Designing a minibinder against a Thermocladium hydrolase

This site on a Thermocladium hydrolase poses a mixed chemical problem. A strand offers backbone hydrogen bonds, neighbouring helices present hydrophobic side chains, and acidic residues border both. The starting 75-residue minibinder meets this surface with strands and helices of its own. Every structure and binding outcome here comes from computation, not from measurement.

Target sequence: MRDCNNMDVLFSPWRYDYIKSAVRKELGCFICSYVKDDKDDDNLVVFRGRKCVVLMNKYPYNRGHVMIAPYRHVPSLEDLSDDELMDCSNLILALIKAEEEILSPDDFNVGINVGRAAGAGLEEHMHVHVIPRWIGDAGAIPSSYGFSDVERDMREIMLKLRSRLGGLVYRDSDGEEIHTH

Starting binder: MSRRELLEEVLRNAGVSIYRDENGRPRRFFVSYRSIVTPFRAILREYGLDEDDFELTSEDFPLLMRLLIKFVKER

Computed backbone of the complex, before any changes:
């Protein structure tokens, strides 16, 4: 099971949360549901890009743990079109820059789906994890935090990220401006 | 040396962790962002290509992601 030091820790949020969500017969994919919904505050939607959505992770290992997913329900990074990959990449870099300013982490782990899952027959909705890291301070969530403190902290980070991404204008390789939708 | 060639060189030494299914096929991978950016900047300086913008750009990252997929699948 263990192949390297960080894999067991980083796989838990994906495996537990998404497997449970996918097995619930009536809900289907929560990412698709949140994309179609208009309750961004309740659904923890940080930003709606051209081809991808940015979400806060509800059960973060580290402060500022976010996810980027294409609007299309596809299982693997390999399935992304060039436009989807460009938007995903722009959002990853924008999030890293914003979170460096907000949280001052030492590094980021970027986690990504490849290939198709075997199993229960319900395909995953691929997403990229962007996980801030701090040397010597695992997770950077104070041990004195209760549940309501963690939720408040997460929502404060979400609002700061929205502010920084909402005003973001950047250009692709052809010099065209990339705007919020 | 092109930015593509530099990215390929950086990737060969990057800290990439691969999670595999029961058939040994890659399913997920993780990469340390610093493990890419730090050596990329160092190589640019070594070849005399150091400019004010040493960071990965929105033009570099899609190429890097496709190279990572290829690298991960070859292992």
């Amino acid at each position: 099971m263990r192949d390297c030091n960080n894999m067991d820790v980083l796989f838990s949020p994906w495996r537990y949360d998404y497997i449970k969500s996918a097995v619930r017969k009536e809900l289907g994919c929560f990412i698709c549901s949140y994309v179609k919904d208009d309750k961004d505050d309740d659904n923890l939607v940080v930003f709606r890009g051209r081809k991808c959505v940015v979400l806060m992770n509800k059960y973060p290992y580290n402060r500022g743990h976010v996810m980027i997913a294409p609007y299309r329900h596809v299982p693997s990074l390999e399935d992304l079109s060039d436009d989807e990959l460009m938007d995903c990449s722009n959002l990853i870099l924008a999030l890293i820059k914003a979170e460096e300013e907000i949280l001052s982490p030492d590094d980021f782990n970027v986690g990504i789906n490849v290939g198709r899952a075997a199993g229960a027959g319900l395909e995953e909705h691929m997403h990229v994890h962007v996980i801030p890291r701090w040397i010597g301070d695992a997770g950077a969530i104070p041990s004195s935090y209760g549940f309501s403190d963690v939720e408040r902290d997460m929502r404060e980070i979400m609002l700061k990220l929205r502010s920084r991404l909402g005003g973001l204008v950047y250009r692709d390789s052809d010099g065209e401006e990339i705007h919020t939708h | 040396m092109s930015r593509r060639e530099l990215l390929e060189e950086v990737l060969r030494n990057a800290g990439v962790s691969i999670y595999r299914d029961e058939n040994g096929r890659p399913r997920r991978f993780f990469v340390s962002y610093r493990s890419i950016v730090t050596p990329f900047r160092a190589i640019l300086r070594e070849y005399g290509l150091d400019e004010d913008d040493f960071e990965l750009t929105s033009e570099d990252f899609p190429l890097l992601m496709r190279l990572l997929i290829k690298f991960v699948k070859e292992r």

Each trial alters the template, meaning the best design so far. Mutated residues belong to the binder, and the partners they touch belong to the target.

Problem 1. Binder Y19 grazes target F11, S58 lies loosely by M86, N90, L93 and R171, and E59 has no steady partner. What do Y19->F, S58->A and E59->I do?

Solution. Predicted binding is weaker. F19 rests against F11, while A58 and I59 make only glancing contact. These contacts do not explain the loss.

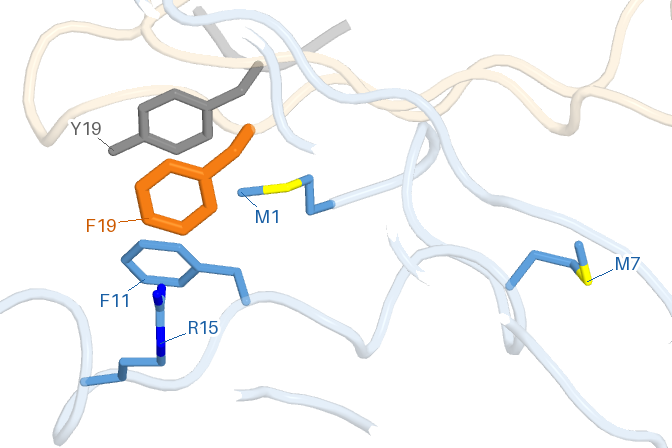
Y19->F near target M1, M7, F11 and R15, with the old side chain gray, the new one orange and target residues blue. Each close-up shows one of several predicted models, with close polar atoms joined by dashes; some don't hold up in repeat predictions, and the text doesn't count them.

Problem 2. V31 pairs backbones with V110, R34 hydrogen-bonds to D106 and D107, and R66 forms a salt bridge with D82. How do V31->Y, R34->H and R66->N fare?

Solution. Predicted affinity falls sharply. Y31 adds packing against V110, but H34 loses the D106 bond, N66 loses the bridge, and binder Y33 loses its bond to D107. Weaker anchoring at this acidic edge may contribute.

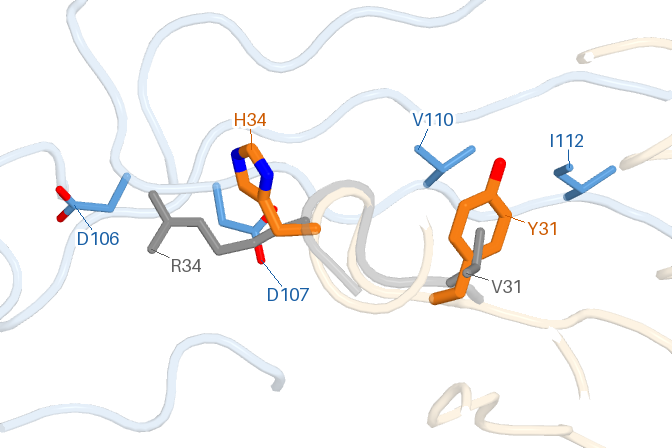
R34->H and V31->Y beside target D106, D107, V110 and I112.

Problem 3. R20 brushes D3, R28 touches W14 and pairs with E124, and Y33 lies against I96 and F108. What follows from R20->W, R28->I and Y33->I?

Solution. The variant is predicted to bind more weakly. W20 finds no lasting partner, I28 trades its salt bridge for contact with I112 and N113, and I33 adds V110. Isoleucine may replace the aromatic ring poorly, though no mutation is isolated.

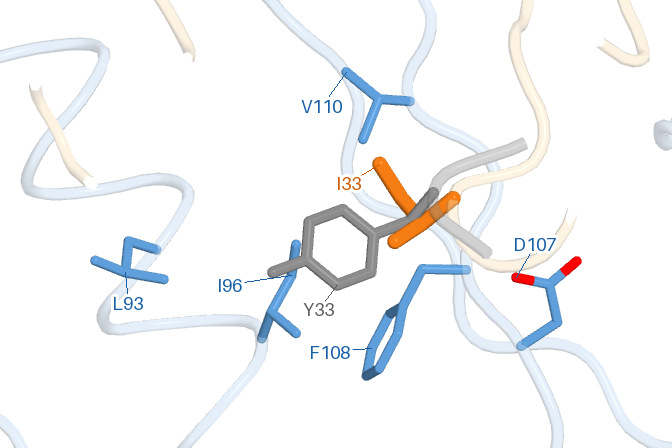
Y33->I among target L93, I96, F108 and V110.

Problem 4. R27, on the pairing strand, hydrogen-bonds to the backbone of V114 and G115 and bridges to E124. R20 skims D3, and V31 pairs with V110. What is the effect of R20->Y, R27->L and V31->I?

Solution. The predicted effect is negative. L27 keeps only its backbone pairing with V114, and binder R28 also loses E124. Y20 has no stable contact, while I31 leans on V110. Leucine's inability to supply arginine's charge and side-chain hydrogen bonds is a plausible cause.

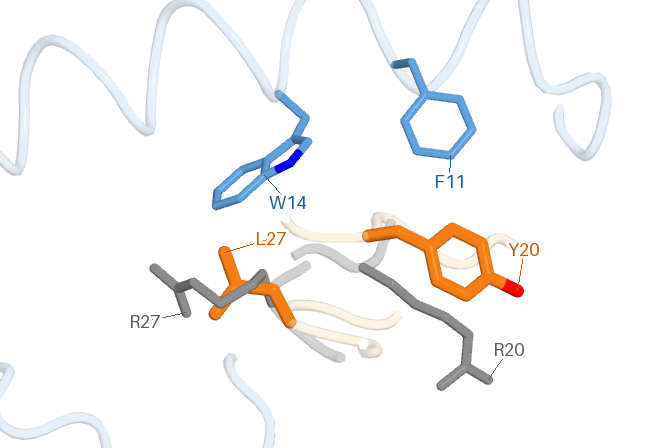
R27->L and R20->Y with target F11 and W14, the old binder superimposed on the new pose.

Problem 5. S32 hydrogen-bonds to D107, R34 holds D106 and D107, and F61 sits against S89, I92 and L93 on a target helix. What happens with S32->R, R34->H and F61->Q?

Solution. Predicted binding is much weaker. The binder cannot be placed reliably, so its new contacts are unknown. Putting polar glutamine on a largely hydrophobic patch while disturbing the D107 edge may be too costly.

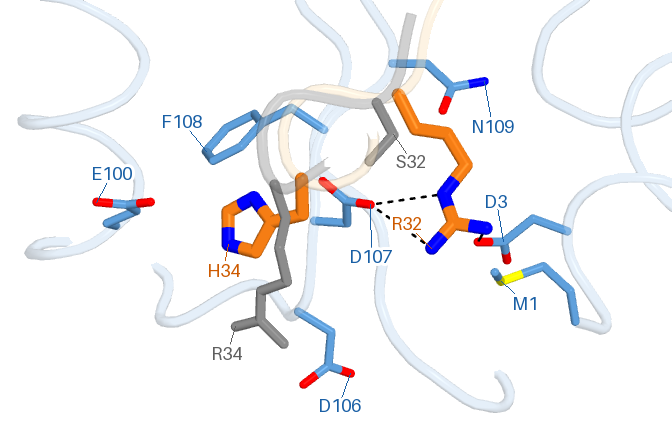
S32->R and R34->H near target E100, D106, D107 and N109.

Problem 6. R28 meets W14 and E124, its strand neighbour F29 covers I112 and V114, and E59 is unengaged. How do R28->N, F29->Q and E59->Q compare with the template?

Solution. Predicted binding is greatly reduced. Q29 retains backbone pairing but stops packing against I112, and N28 and Q59 touch the target only lightly. Binder M65 and R66 also slip from L85. The strand probably needs hydrophobic cover as well as hydrogen bonds.

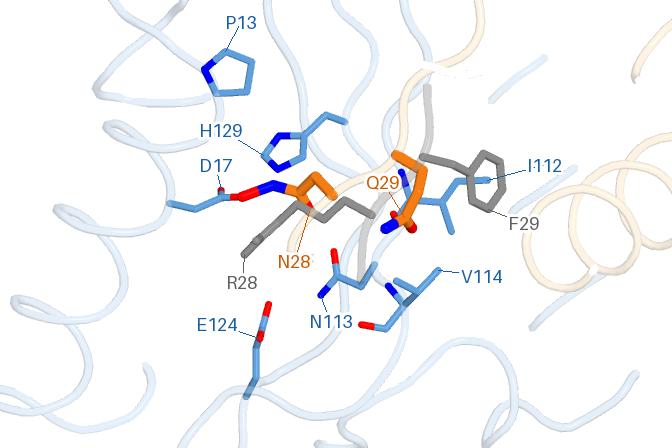
F29->Q and R28->N near target I112, N113, V114 and E124.

Problem 7. R28 bridges to E124, V31 pairs with V110, and M65, on the binder's third helix, contacts L77 and L85. What do R28->T, V31->S and M65->Y bring?

Solution. The predicted effect is strongly negative, and no dependable pose emerges. Serine favors strands less than valine does, and a rigid tyrosine may crowd the leucines, but both explanations are conjecture.

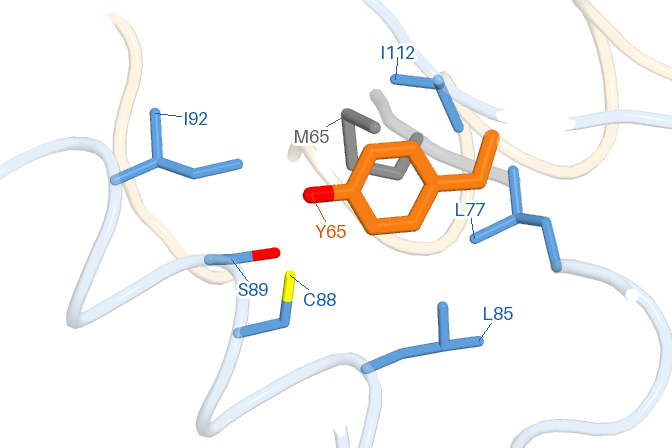
M65->Y among target L77, L85, I92 and I112.

Problem 8. Loop residue A14 has no regular partner, F30 lies over W14 and G111, and S58 skims the helix around N90. What results from A14->L, F30->M and S58->A?

Solution. Predicted binding is essentially unchanged, and the template stays. L14 remains unengaged, flexible M30 adds P13 and N109, and A58 settles against N90. Touching more residues need not improve a prediction.

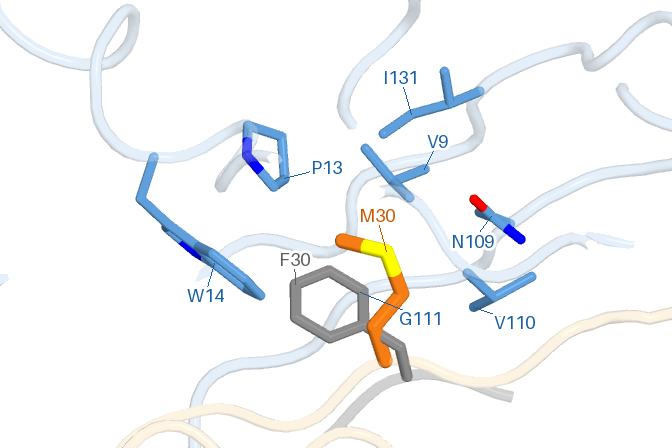
F30->M beside target P13, W14, N109 and G111.

Problem 9. Y33, on the second helix, contacts I96 and F108, S58 is loosely near N90, and E59 lacks a partner. What comes of Y33->W, S58->A and E59->K?

Solution. Predicted affinity rises, and this variant becomes the template. The pose shifts: W33 also reaches L93 and V110, A58 fits against S89 and N90, and K59 brushes M86. Binder R27 gains a bond to the R116 backbone but loses its E124 bridge. Broader hydrophobic contact may help, as may added positive charge near an acidic site, but the credit cannot be divided.

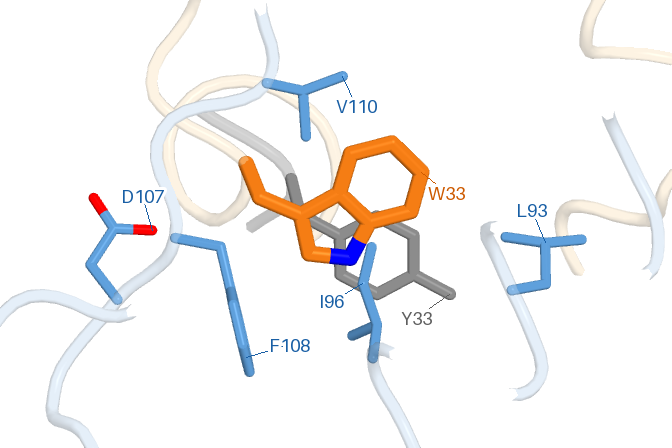
Y33->W among target L93, I96, F108 and V110.

Problem 10. In the new template, A14 grazes M1 and R2, M65 contacts I112, and F71 rests on M1. How do A14->I, M65->I and F71->W perform?

Solution. The variant is predicted to bind far more weakly. I14 skims R2, I65 moves to L77, and W71 stays on M1. Binder R27 loses its R116 bond and F30 leaves N109 and H129, although R66 regains D82. These mixed changes do not readily explain so large a drop.

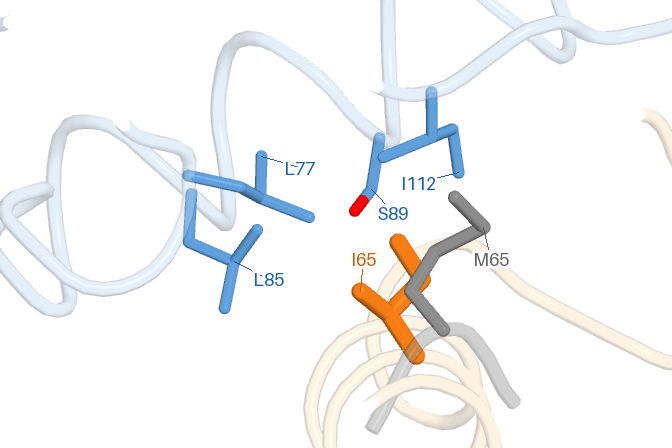
M65->I near target L77, L85, S89 and I112.

Problem 11. R28 touches N113 and bridges to E124, L68 on the third helix has no consistent target contact, and F71 meets M1. What do R28->M, L68->E and F71->W do?

Solution. Predicted affinity falls steeply, leaving the pose uncertain. A charge replacing L68 might disturb the binder's own core. F71->W is shared with the previous trial, which makes it suspect without proving it harmful.

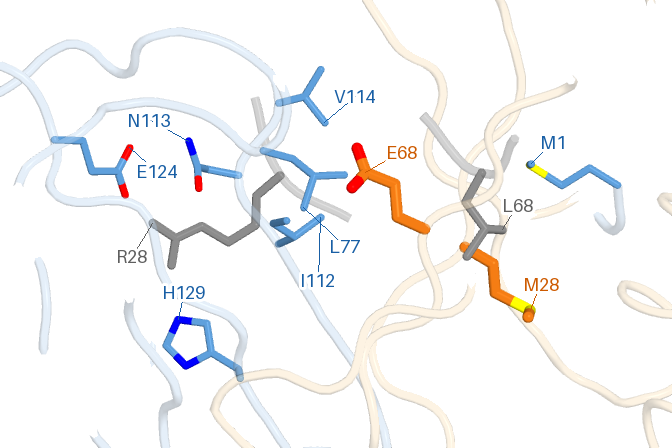
R28->M and L68->E near target L77, N113 and E124, with the variant overlaid on the earlier design's pose.

Problem 12. W33 contacts L93, I96, F108 and V110, R34 bonds to D106 and D107, and P62 rests on L85. What follows from W33->Y, R34->K and P62->A?

Solution. Predicted binding is improved, and all three mutations enter the template. Y33 keeps L93, I96 and F108, while K34 preserves the hydrogen bonds and adds packing against D106. A62 gains a backbone hydrogen bond to S89, perhaps because alanine has the amide hydrogen that proline lacks. Binder R28 also gains a salt bridge to D17. Any of these changes could contribute.

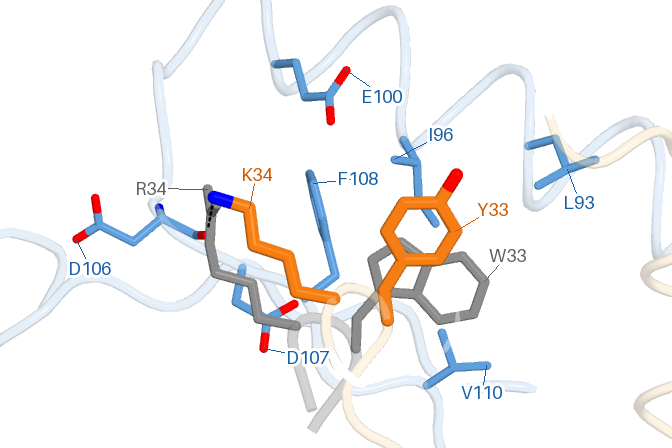
W33->Y and R34->K beside target L93, I96, D106, D107 and F108.

Problem 13. R28 now bridges to D17 and E124, F30 covers G111, and loop residue D52 has no steady partner. What is the effect of R28->A, F30->M and D52->S?

Solution. The predicted effect is about neutral, so the template is kept. A28 touches W14, M30 spreads over P13, W14, N109 and G111, and S52 stays unengaged. Either the salt bridges matter little or the new packing offsets their loss.

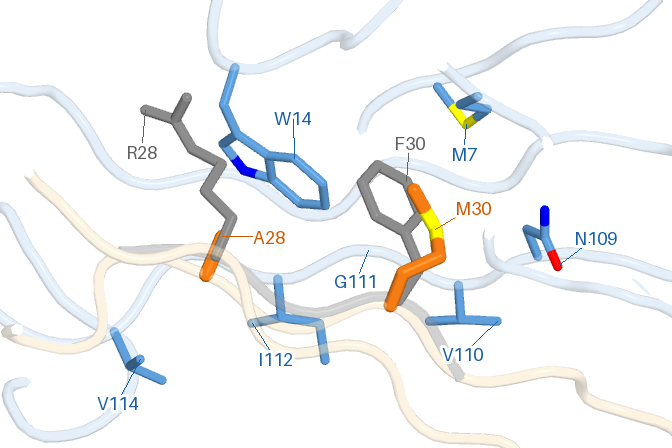
F30->M and R28->A near target W14, N109, G111 and I112.

Problem 14. Loop residue D21 makes no lasting contact, V31 pairs with V110, and K34 holds D106 and D107. How do D21->I, V31->D and K34->N fare?

Solution. Predicted binding is far weaker, with no trustworthy placement. Aspartate would put a charge beside hydrophobic V110, and asparagine removes a positive charge from the acidic edge. Both are plausible penalties.

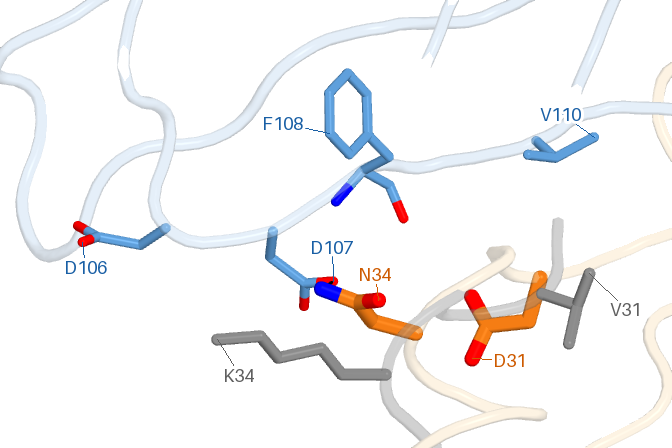
K34->N and V31->D with target D106, D107, F108 and V110.

Problem 15. A58 contacts S89 and N90, M65 nestles among L77, L85, S89, I92 and I112, and R66 bridges to D82. What happens with A58->V, M65->I and R66->F?

Solution. Predicted binding is roughly unchanged, and the template stands. V58 adds M86, I65 keeps only L77 and I112, and F66 has no stable partner. Valine may compensate, or the lost contacts may be dispensable. The result cautions against blaming M65->I alone in trial 10, or the lost D82 bridge alone in trial 2.

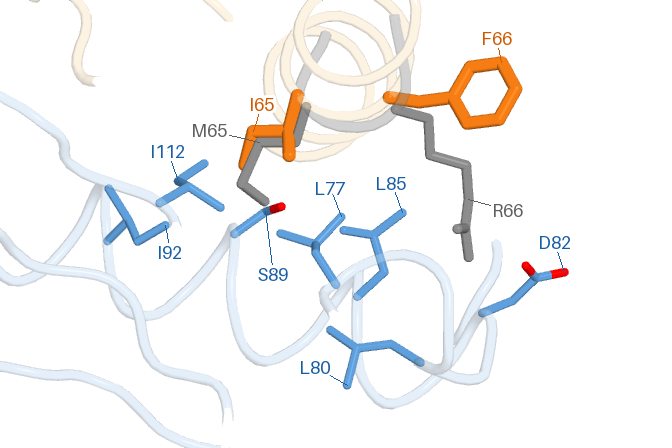
M65->I and R66->F near target L77, D82, L85 and I112.

The best design overall comes from trial 12. It carries R34->K, S58->A, E59->K and P62->A, has a confidently modelled interface, and is predicted to bind more tightly than the start.

Final binder: MSRRELLEEVLRNAGVSIYRDENGRPRRFFVSYKSIVTPFRAILREYGLDEDDFELTAKDFALLMRLLIKFVKER

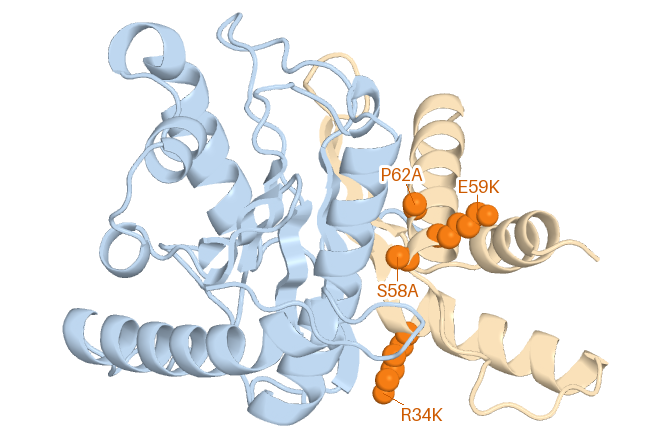
The final complex, with the target pale blue, the binder pale orange and side chains that differ from the start as orange spheres.

The predictions favor a binder strand whose positions 27, 29 and 31 pair with target V114, I112 and V110. The preferred side chains are arginine at 27 to reach the target loop, phenylalanine at 29 for hydrophobic cover, and valine at 31. Just beyond the strand, they favor an aromatic ring at 33 against target I96 and F108, and lysine or arginine at 34 beside target D106 and D107.

On the binder's third helix, the favored arrangement has small residues at 58 and 62 near target S89, with hydrophobic F61 and M65 covering the adjacent leucines and isoleucines. Binder positions 28, 30 and 66 tolerate some combinations of changes. The predictions argue against polar residues at 29, 31 or 61, histidine or asparagine at 34, and possibly tryptophan at 71. Because mutations always come in groups here, each of these preferences remains an inference.